Side-chain replacements in a minibinder against a DUF427 protein

The target was a DUF427 domain-containing protein from Actinomycetes.

Target sequence: MRTELSPRWVRGYVGDVAVVDTRSALLFWEDSFPVPSYAHDPADVRTDLLVPSAGPPPTQPWFFLPRGPVSAWYDLRVDGRTVPHAAWRRDDPALADRLVISWAPGLLDRWLEEDEEVAGHPRDPHKRVDALPSSRHVVVSLDGVVLADSWSPVLLFETGLPVRSYLPAADVRLEALTPSSRRSHCPYKGAADRYWDVSGHPDGEGLAWSYRDPYPAVGRIRDRIAFYDELVDVTVDGVLQPRPVSPFSQAAHRPGRDEQGSPPVS

Starting binder sequence: RSRFEELMQALEEAIARIFDDNHGLPYEAVLEMAKERVRELIEEFGFEFDEDLEEKVEEMYEAAKEQFGYDSN

A model of the two together, with the target as the first chain:
């Protein structure tokens, strides 16, 4: 278990009731689990709303489980609403007497880090998301068809991810794209609420996306269109980029299908 | 802990990593990545991919879809 103190002001709500309100949350990562959790000083938790639970959940919810011994389980009771198994104590000296309040969907109504809502899981302070304006010339194509041509991308740099080019909609050939019903959500960027297929292409499903209301920290990507560089051809300043290697690009590659082109010229 | 419990933990960790690391990709593409890795892990642990294990893994995919923000319909 890895731990560190968070300098962020963390609040968790059921309705209008702050069940946790703290400036001294402990970030921790369960062994081998990639997403952090918060553990809280009992003084920062509405422990008067916690009711001892008879044991672990009768069904094991995936992902946000304790990955070691639990010394106590609690339900949360707020204004007649019961949130079952909403909190626990780990029997682990790294957490001492701290309480963990569950981030599982549907348990608490919202979480704040400072004054910004966060969904899914706590933001990992070791993951960066930088949206940087650039004057590089980015051209996106697929099978020789130009899909976008821009001199004013916003380049998005995420820890552990390929760089993404967020292109002005005016620089994208929208007539080559078909709207998709696909959606996604990122704890760091917000909701990717528009997707497009490349029209008529057998492998063109959901290759482009956009954020209409990104989180303020990456507000520069608003209404811009990005493509999955793993699945398209990208030139930067006239140089064909190597496609990023990821489990996605390897899973999409099949013998005798749209193989990756010639070695990139860099 | 039993070998089956070790497998279940390894599947959870792998699915969580894939879904968390690939925000912005289409759900179907991330799901195919996860399915490929799940098959590899089941084979590495020496288990048969039977109906019970398929049901548990499908529950994991549905939970990951919601918990990591891939489909909010």
């Amino acid at each position: 278990m890895r731990t560190e103190l968070s300098p962020r002001w963390v609040r968790g709500y059921v309705g209008d009731v702050a069940v946790v309100d703290t400036r001294s949350a402990l970030l921790f990562w369960e062994d081998s689990f990639p997403v952090p959790s918060y553990a809280h000083d009992p003084a920062d938790v509405r422990t008067d709303l916690l009711v001892p639970s008879a044991g672990p959940p009768p069904t094991q919810p995936w992902f946000f489980l304790p990955r070691g011994p639990v010394s106590a389980w609690y339900d949360l009771r707020v204004d007649g609403r019961t949130v079952p198994h909403a909190a626990w104590r780990r029997d682990d000296p790294a957490l001492a007497d701290r309480l963990v309040i569950s981030w599982a969907p549907g348990l608490l109504d919202r979480w704040l880090e400072e004054d910004e809502e966060v969904a899914g899981h706590p933001r990992d302070p070791h993951k960066r998301v930088d949206a940087l304006p650039s004057s590089r010339h980015v051209v996106v194509s697929l099978d020789g068809v130009v899909l976008a041509d821009s001199w004013s991308p916003v380049l998005l740099f995420e820890t552990g991810l390929p760089v993404r080019s967020y292109l002005p909609a005016a620089d994208v050939r929208l007539e080559a794209l078909t709207p998709s019903s696909r959606r996604s959500h990122c704890p760091y960027k917000g909701a990717a609420d528009r997707y497009w297929d490349v029209s008529g292409h057998p492998d063109g499903e959901g290759l482009a996306w956009s954020y209409r209301d990104p989180y303020p920290a990456v507000g520069r990507i608003r209404d811009r269109i990005a493509f999955y560089d793993e699945l398209v051809d990208v030139t930067v300043d006239g140089v064909l980029q190597p496609r990023p290697v990821s489990p996605f690009s390897q899973a999409a590659h099949r013998p005798g299908r749209d193989e990756q082109g010639s070695p990139p010229v860099s | 802990r039993s070998r089956f419990e070790e497998l279940m933990q390894a599947l959870e960790e792998a699915i969580a990593r894939i879904f968390d690391d690939n925000h912005g990709l289409p759900y179907e593409a991330v799901l195919e990545m996860a399915k490929e890795r799940v098959r590899e892990l089941i084979e590495e642990f020496g288990f048969e991919f039977d109906e019970d294990l398929e049901e548990k893994v499908e529950e994991m995919y549905e939970a990951a879809k919601e918990q990591f923000g891939y489909d909010s319909n």

All structures and binding outcomes here were computed predictions, not measurements.

Step 1 was Met60→Gln + Gln67→Lys, with the starting design as the reference. In the binder's third helix, Met60 had touched target Trp62, and Gln67 target Phe63, Phe64 and Pro105. The variant lost much predicted strength and was dropped. It had no reliable pose, perhaps because added polarity and charge suited this aromatic patch poorly.

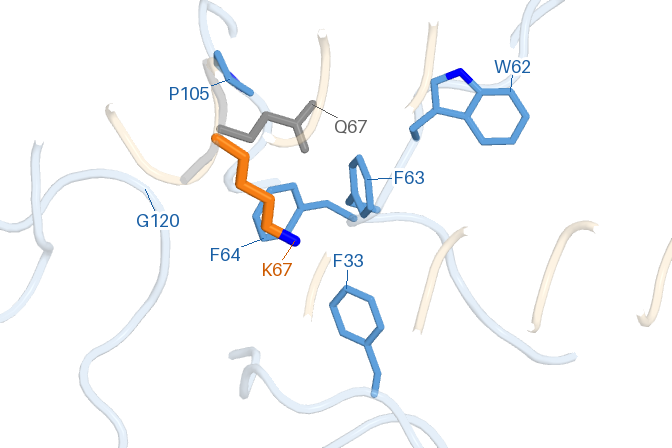
Gln67→Lys overlaid on the reference pose near target Phe63, Phe64 and Pro105, with the old side chain gray, the new one orange and target residues blue. These views use one predicted model apiece and draw its polar contacts as dashes; a bond that most other predictions lack is treated as absent in the text.

Step 2 was Gln67→Tyr alone, at the same site beside target Phe63, Phe64 and Pro105. The predicted consequence was a large gain, and this became the reference. Tyr67 lay against target Val35, Phe63, Phe64 and His121, where a ring probably buried more nonpolar surface than an amide could. The pose also shifted, bringing the binder's loop to target Leu161 and Arg164.

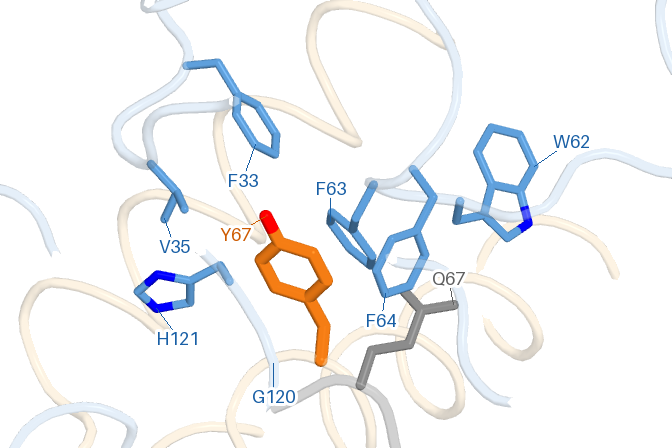
Gln67→Tyr among target Val35, Phe63, Phe64 and His121.

Step 3 was His23→Asp + Gly24→Asp + Pro26→Glu, in that loop. His23 had touched target Leu161, the Gly24 backbone had hydrogen-bonded to target Arg164, and Pro26 had rested on target Tyr228. Modelled binding improved, and all three were kept. In a shifted pose, Asp23 formed salt bridges with target Lys127 and Lys189, Asp24 with Arg164, and Glu26 with Arg182. Matching this basic surface apparently outweighed placing Asp23 near the target's acidic Glu158.

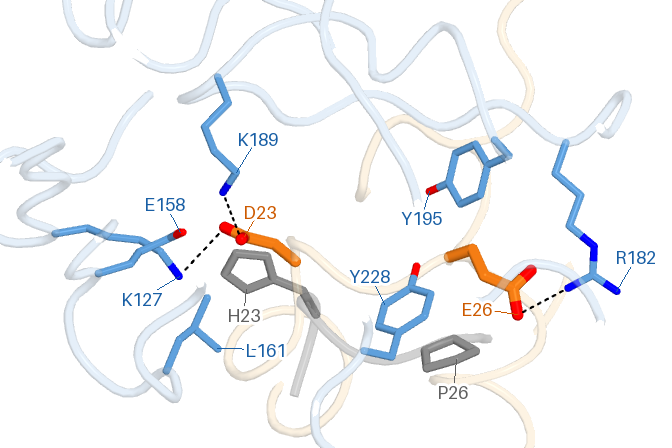
His23→Asp and Pro26→Glu with target Lys127, Glu158, Arg182 and Lys189.

Step 4 was Glu13→His + Phe68→Ile. Glu13, in the first helix, had touched target Ser32 and paired with target Arg67; Phe68, in the third, had met target Val35 and His121. The prediction was a severe regression, and the reference stood. No dependable pose emerged, so the loss of the charge could not be separated from the loss of the ring.

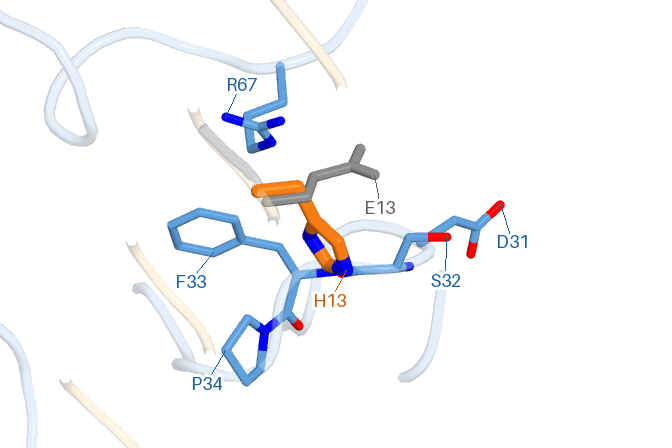
Glu13→His overlaid on the reference pose near target Ser32 and Arg67.

Step 5 was Glu26→Ser + Tyr67→Phe. Glu26 had engaged target Arg182, Tyr195 and Tyr228, while Tyr67 now lay among target Phe33, Val35, Phe63, Phe64, Gly120 and His121. The interaction lost predicted strength, and neither was kept. Ser26 touched target Ser184 and Pro255 instead, and Phe67, lacking the hydroxyl, no longer reached Gly120. Either shortened side chain may have fitted less snugly.

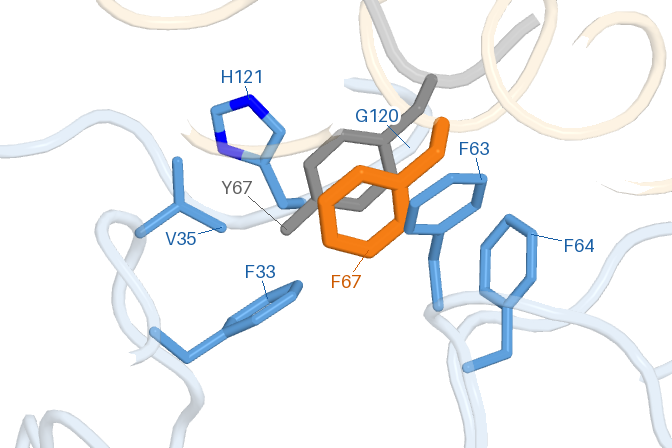
Tyr67→Phe with target Phe63, Phe64, Gly120 and His121.

Step 6 was Ala63→Ser + Glu66→Ile, in the third helix. Ala63 had faced target Trp62 and Phe63, and Glu66 target Phe64 and Pro105. The computed result was a gain, and the pair entered the reference. Ser63 kept the same neighbours, while Ile66 touched only Pro105. Removing a charge beside nonpolar residues may have helped, though the contacts offered no clear explanation.

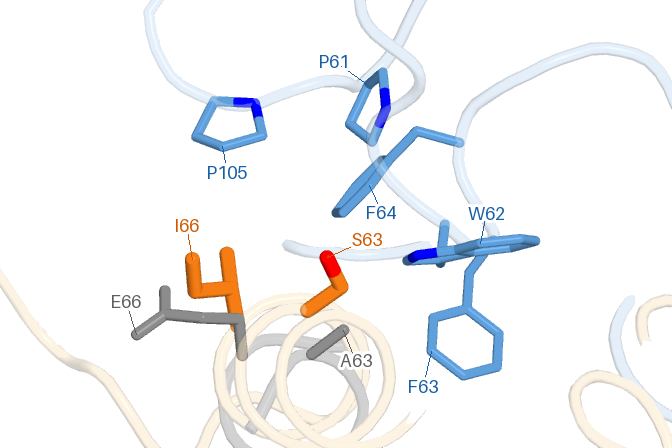
Ala63→Ser and Glu66→Ile with target Trp62, Phe63, Phe64 and Pro105.

Step 7 was Ala16→Leu + Leu25→Ile. Ala16, in the first helix, had sat against target Phe33, Pro34 and Phe63, and loop residue Leu25 against target Tyr228. Predicted binding suffered badly, and the pair was discarded. The variant could not be placed with confidence. Leucine plausibly overfilled the space around alanine, although isoleucine's branching could also have strained the loop.

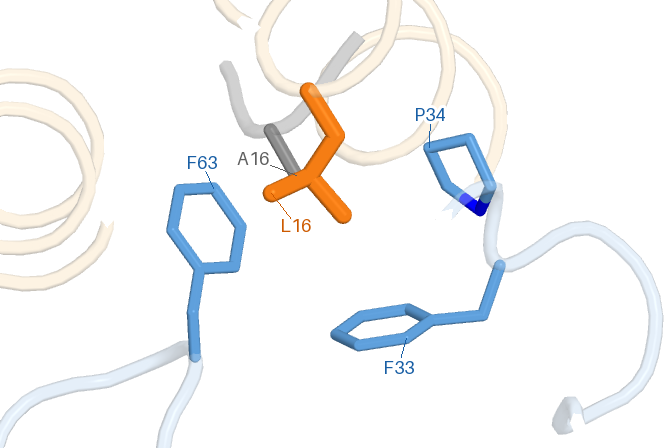
Ala16→Leu beside target Phe33, Pro34 and Phe63.

Step 8 was Asp23→Asn + Tyr67→Trp. Asp23 had bridged target Lys127 and Lys189, and Tyr67 had occupied the site around target Phe63 and His121. The model showed a large regression, leaving the reference unchanged. Asn23 traded the salt bridges for a hydrogen bond to Lys189. Trp67 kept tyrosine's neighbours and hydrogen-bonded to the target Gly120 backbone. The lost charge seemed the likelier cause, but the larger ring was not ruled out.

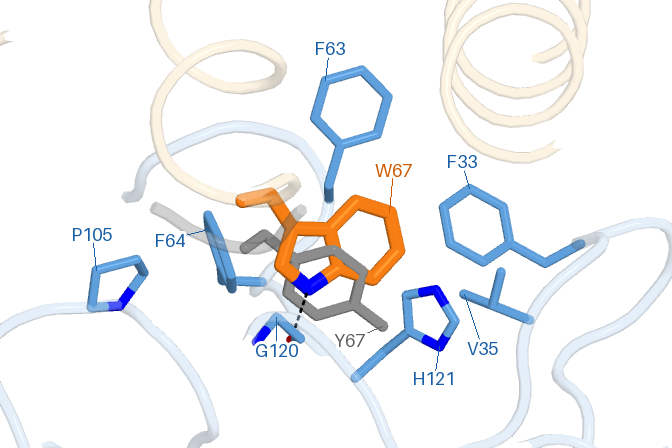
Tyr67→Trp with target Phe63, Phe64, Gly120 and His121.

Step 9 was Glu26→Pro, restoring the original residue where glutamate had paired with target Arg182. The interaction kept roughly its predicted strength, and Glu26 stayed. Pro26 rested against target Arg182, Tyr228 and Phe248, so packing seemed able to substitute for this salt bridge.

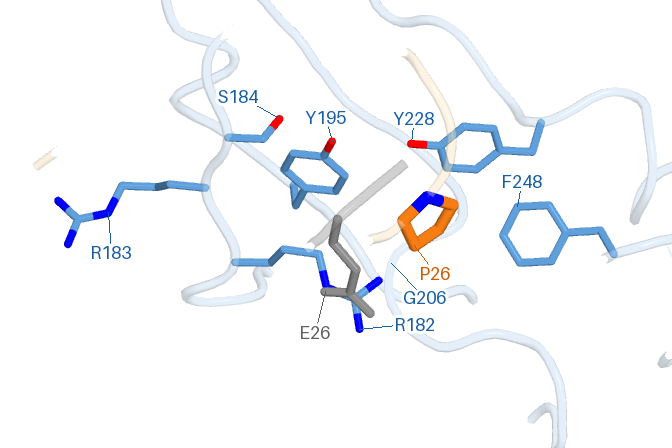
Glu26→Pro with target Arg182, Tyr228 and Phe248.

Step 10 was Glu13→Asp + Leu25→Lys. Glu13 had by then touched only target Ser32, and Leu25 target Tyr228. A gain was predicted, and both were carried forward. Asp13 stayed on Ser32, while Lys25 lay along target Tyr228 and Phe248. Its long hydrocarbon stem may have suited those rings, but it also sat near the positive target Arg164, and the contacts explained the gain only partly.

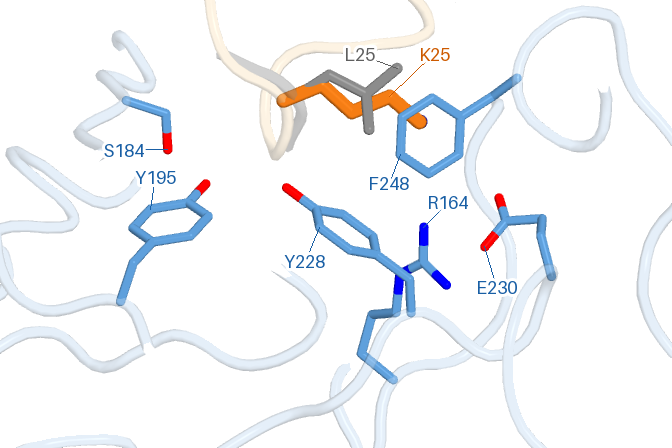
Leu25→Lys with target Arg164, Tyr228 and Phe248.

Step 11 was Asp20→Met + Asp23→Thr + Lys25→Ala. Asp20, in the first helix, had touched target Val35 and bonded through its backbone to target Lys127. Asp23 had paired with target Lys189, and Lys25 had contacted target Tyr228 and Phe248. Modelled binding suffered, and the set was dropped. Met20 added target Pro34, and Thr23 hydrogen-bonded to target Lys127 and Glu158. These contacts apparently did not repay the lost Lys189 salt bridge and Ala25's failure to reach Tyr228.

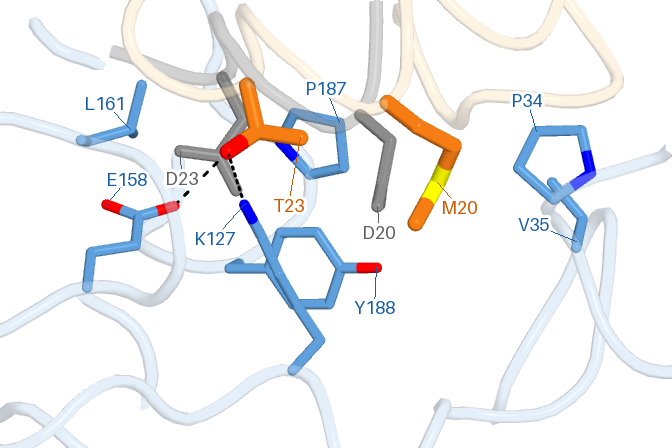
Asp20→Met and Asp23→Thr with target Pro34, Val35, Lys127 and Glu158.

Step 12 was Glu12→Phe + Phe68→Leu. Glu12, in the first helix, had touched target Trp62, hydrogen-bonded to the Phe63 backbone and paired with Arg67; Phe68 had met target Val35 and His121. The computed outcome was a steep regression, and the reference held. No trustworthy pose was found. This was the second such result for a variant lacking the ring at binder position 68.

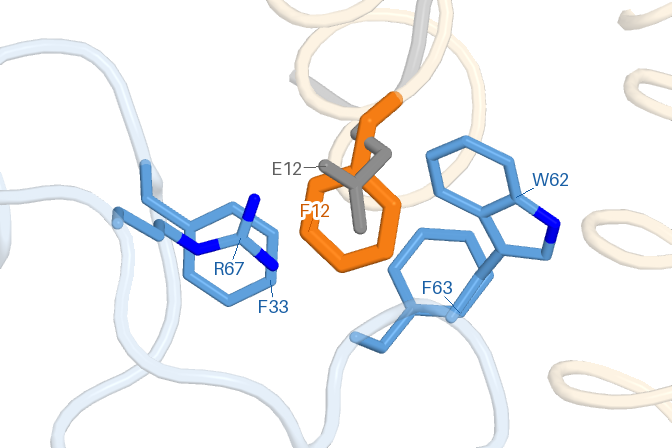
Glu12→Phe overlaid on the reference pose near target Trp62, Phe63 and Arg67.

Step 13 was Tyr27→Glu + Glu28→Val, in the second helix, where neither residue had made lasting target contact. Predicted strength stayed about level, and the pair was not adopted. The new residues also made no lasting contact, which probably explained the tolerance.

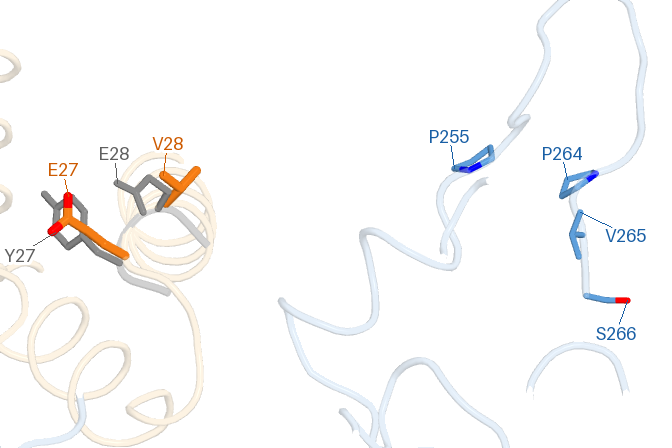
Tyr27→Glu and Glu28→Val with target Pro255, Pro264, Val265 and Ser266.

Step 14 was Phe68→Leu alone, replacing the ring that had lain on target Val35 and His121. The predicted consequence was a large loss, and Phe68 stayed. Again there was no reliable pose, suggesting that a smaller aliphatic side chain could not stand in for the flat ring. This replacement was enough to account for step 12, leaving the effect of Phe12 unknown.

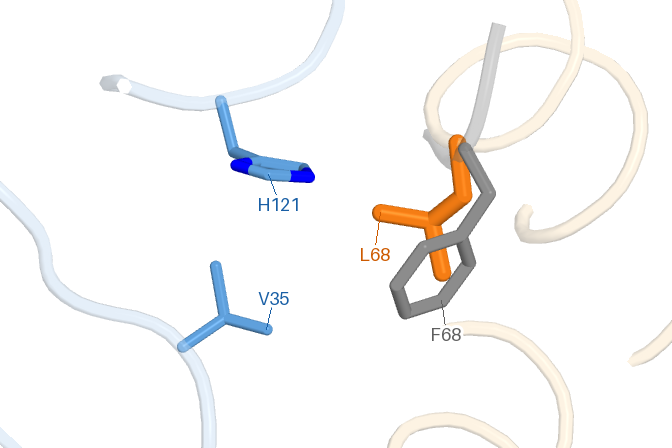
Phe68→Leu overlaid on the reference pose near target Val35 and His121.

Step 15 was Glu28→Val + Met33→Leu, in the second helix. Glu28 had lacked a regular partner, and Met33 had touched target Pro247 and Phe248. Computed binding suffered, and both were set aside. Val28 only grazed target Pro255, and Leu33 kept methionine's neighbours. Since Val28 had been tolerated in step 13, a poorer fit of the branched leucine was the likelier cause, though the contacts did not show it.

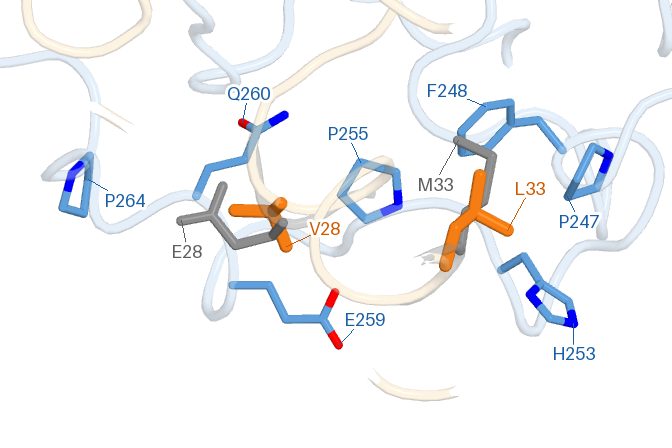
Glu28→Val and Met33→Leu with target Pro247, Phe248 and Pro255.

Step 16 was Glu12→Leu + Met60→Leu. Both old residues had touched target Trp62, and Glu12 had also engaged target Phe63 and Arg67. The prediction was an improvement, and this became the reference. Both leucines lay on Trp62, Leu12 also met Phe63, and binder Ser63 gained a hydrogen bond to the Phe63 backbone. Nonpolar cover for these rings seemed to be worth more than the surrendered Arg67 salt bridge.

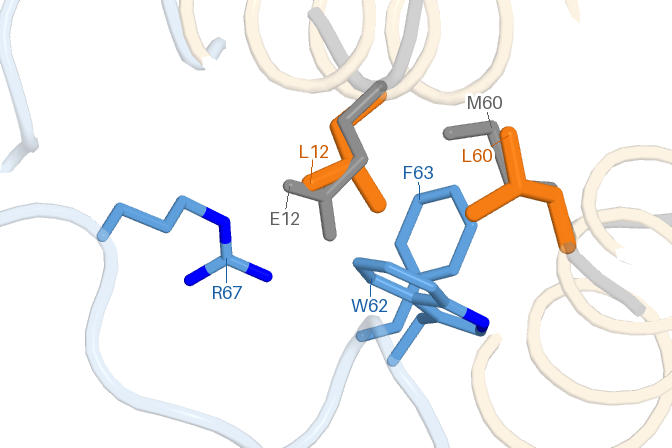
Glu12→Leu and Met60→Leu with target Trp62, Phe63 and Arg67.

That variant, carrying the replacements from steps 2, 3, 6, 10 and 16, was the best overall. Its interface was modelled with confidence, and its predicted binding was far better than that of the starting design.

Final binder sequence: RSRFEELMQALLDAIARIFDDNDDKEYEAVLEMAKERVRELIEEFGFEFDEDLEEKVEELYESAKIYFGYDSN

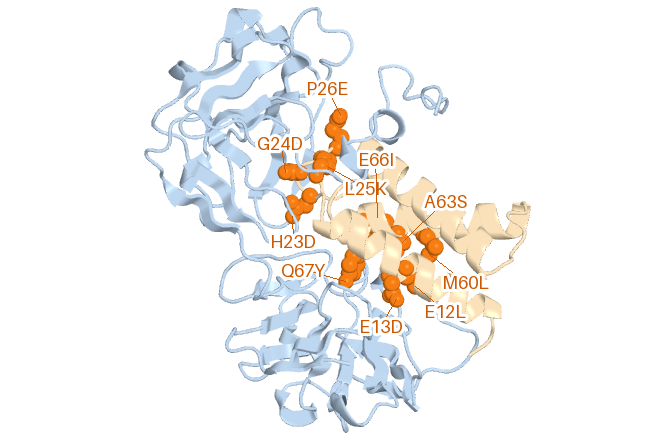
The final complex, with the target pale blue, the binder pale orange and the side chains changed from the start shown as orange spheres.

The predictions favored aromatic and nonpolar cover for the target patch formed by Val35, Trp62, Phe63, Phe64 and His121. The firmest lessons, each from a single replacement, were tyrosine over glutamine at binder position 67 and phenylalanine over leucine at 68. Leucines at 12 and 60 were favored as a pair, as were Ser63 and Ile66. In the binder's loop, the predictions favored aspartates at 23 and 24 facing target Lys189 and Arg164, a long side chain at 25 along target Tyr228 and Phe248, and either glutamate or proline at 26. Binder positions 27 and 28 appeared to matter little.

The clearest change to avoid was removing the Phe68 ring. On weaker evidence from combined replacements, the predictions also argued against enlarging Ala16, neutralizing Asp23, exchanging Met33 for leucine, and putting glutamine at 60 with lysine at 67 beside the target's aromatic patch.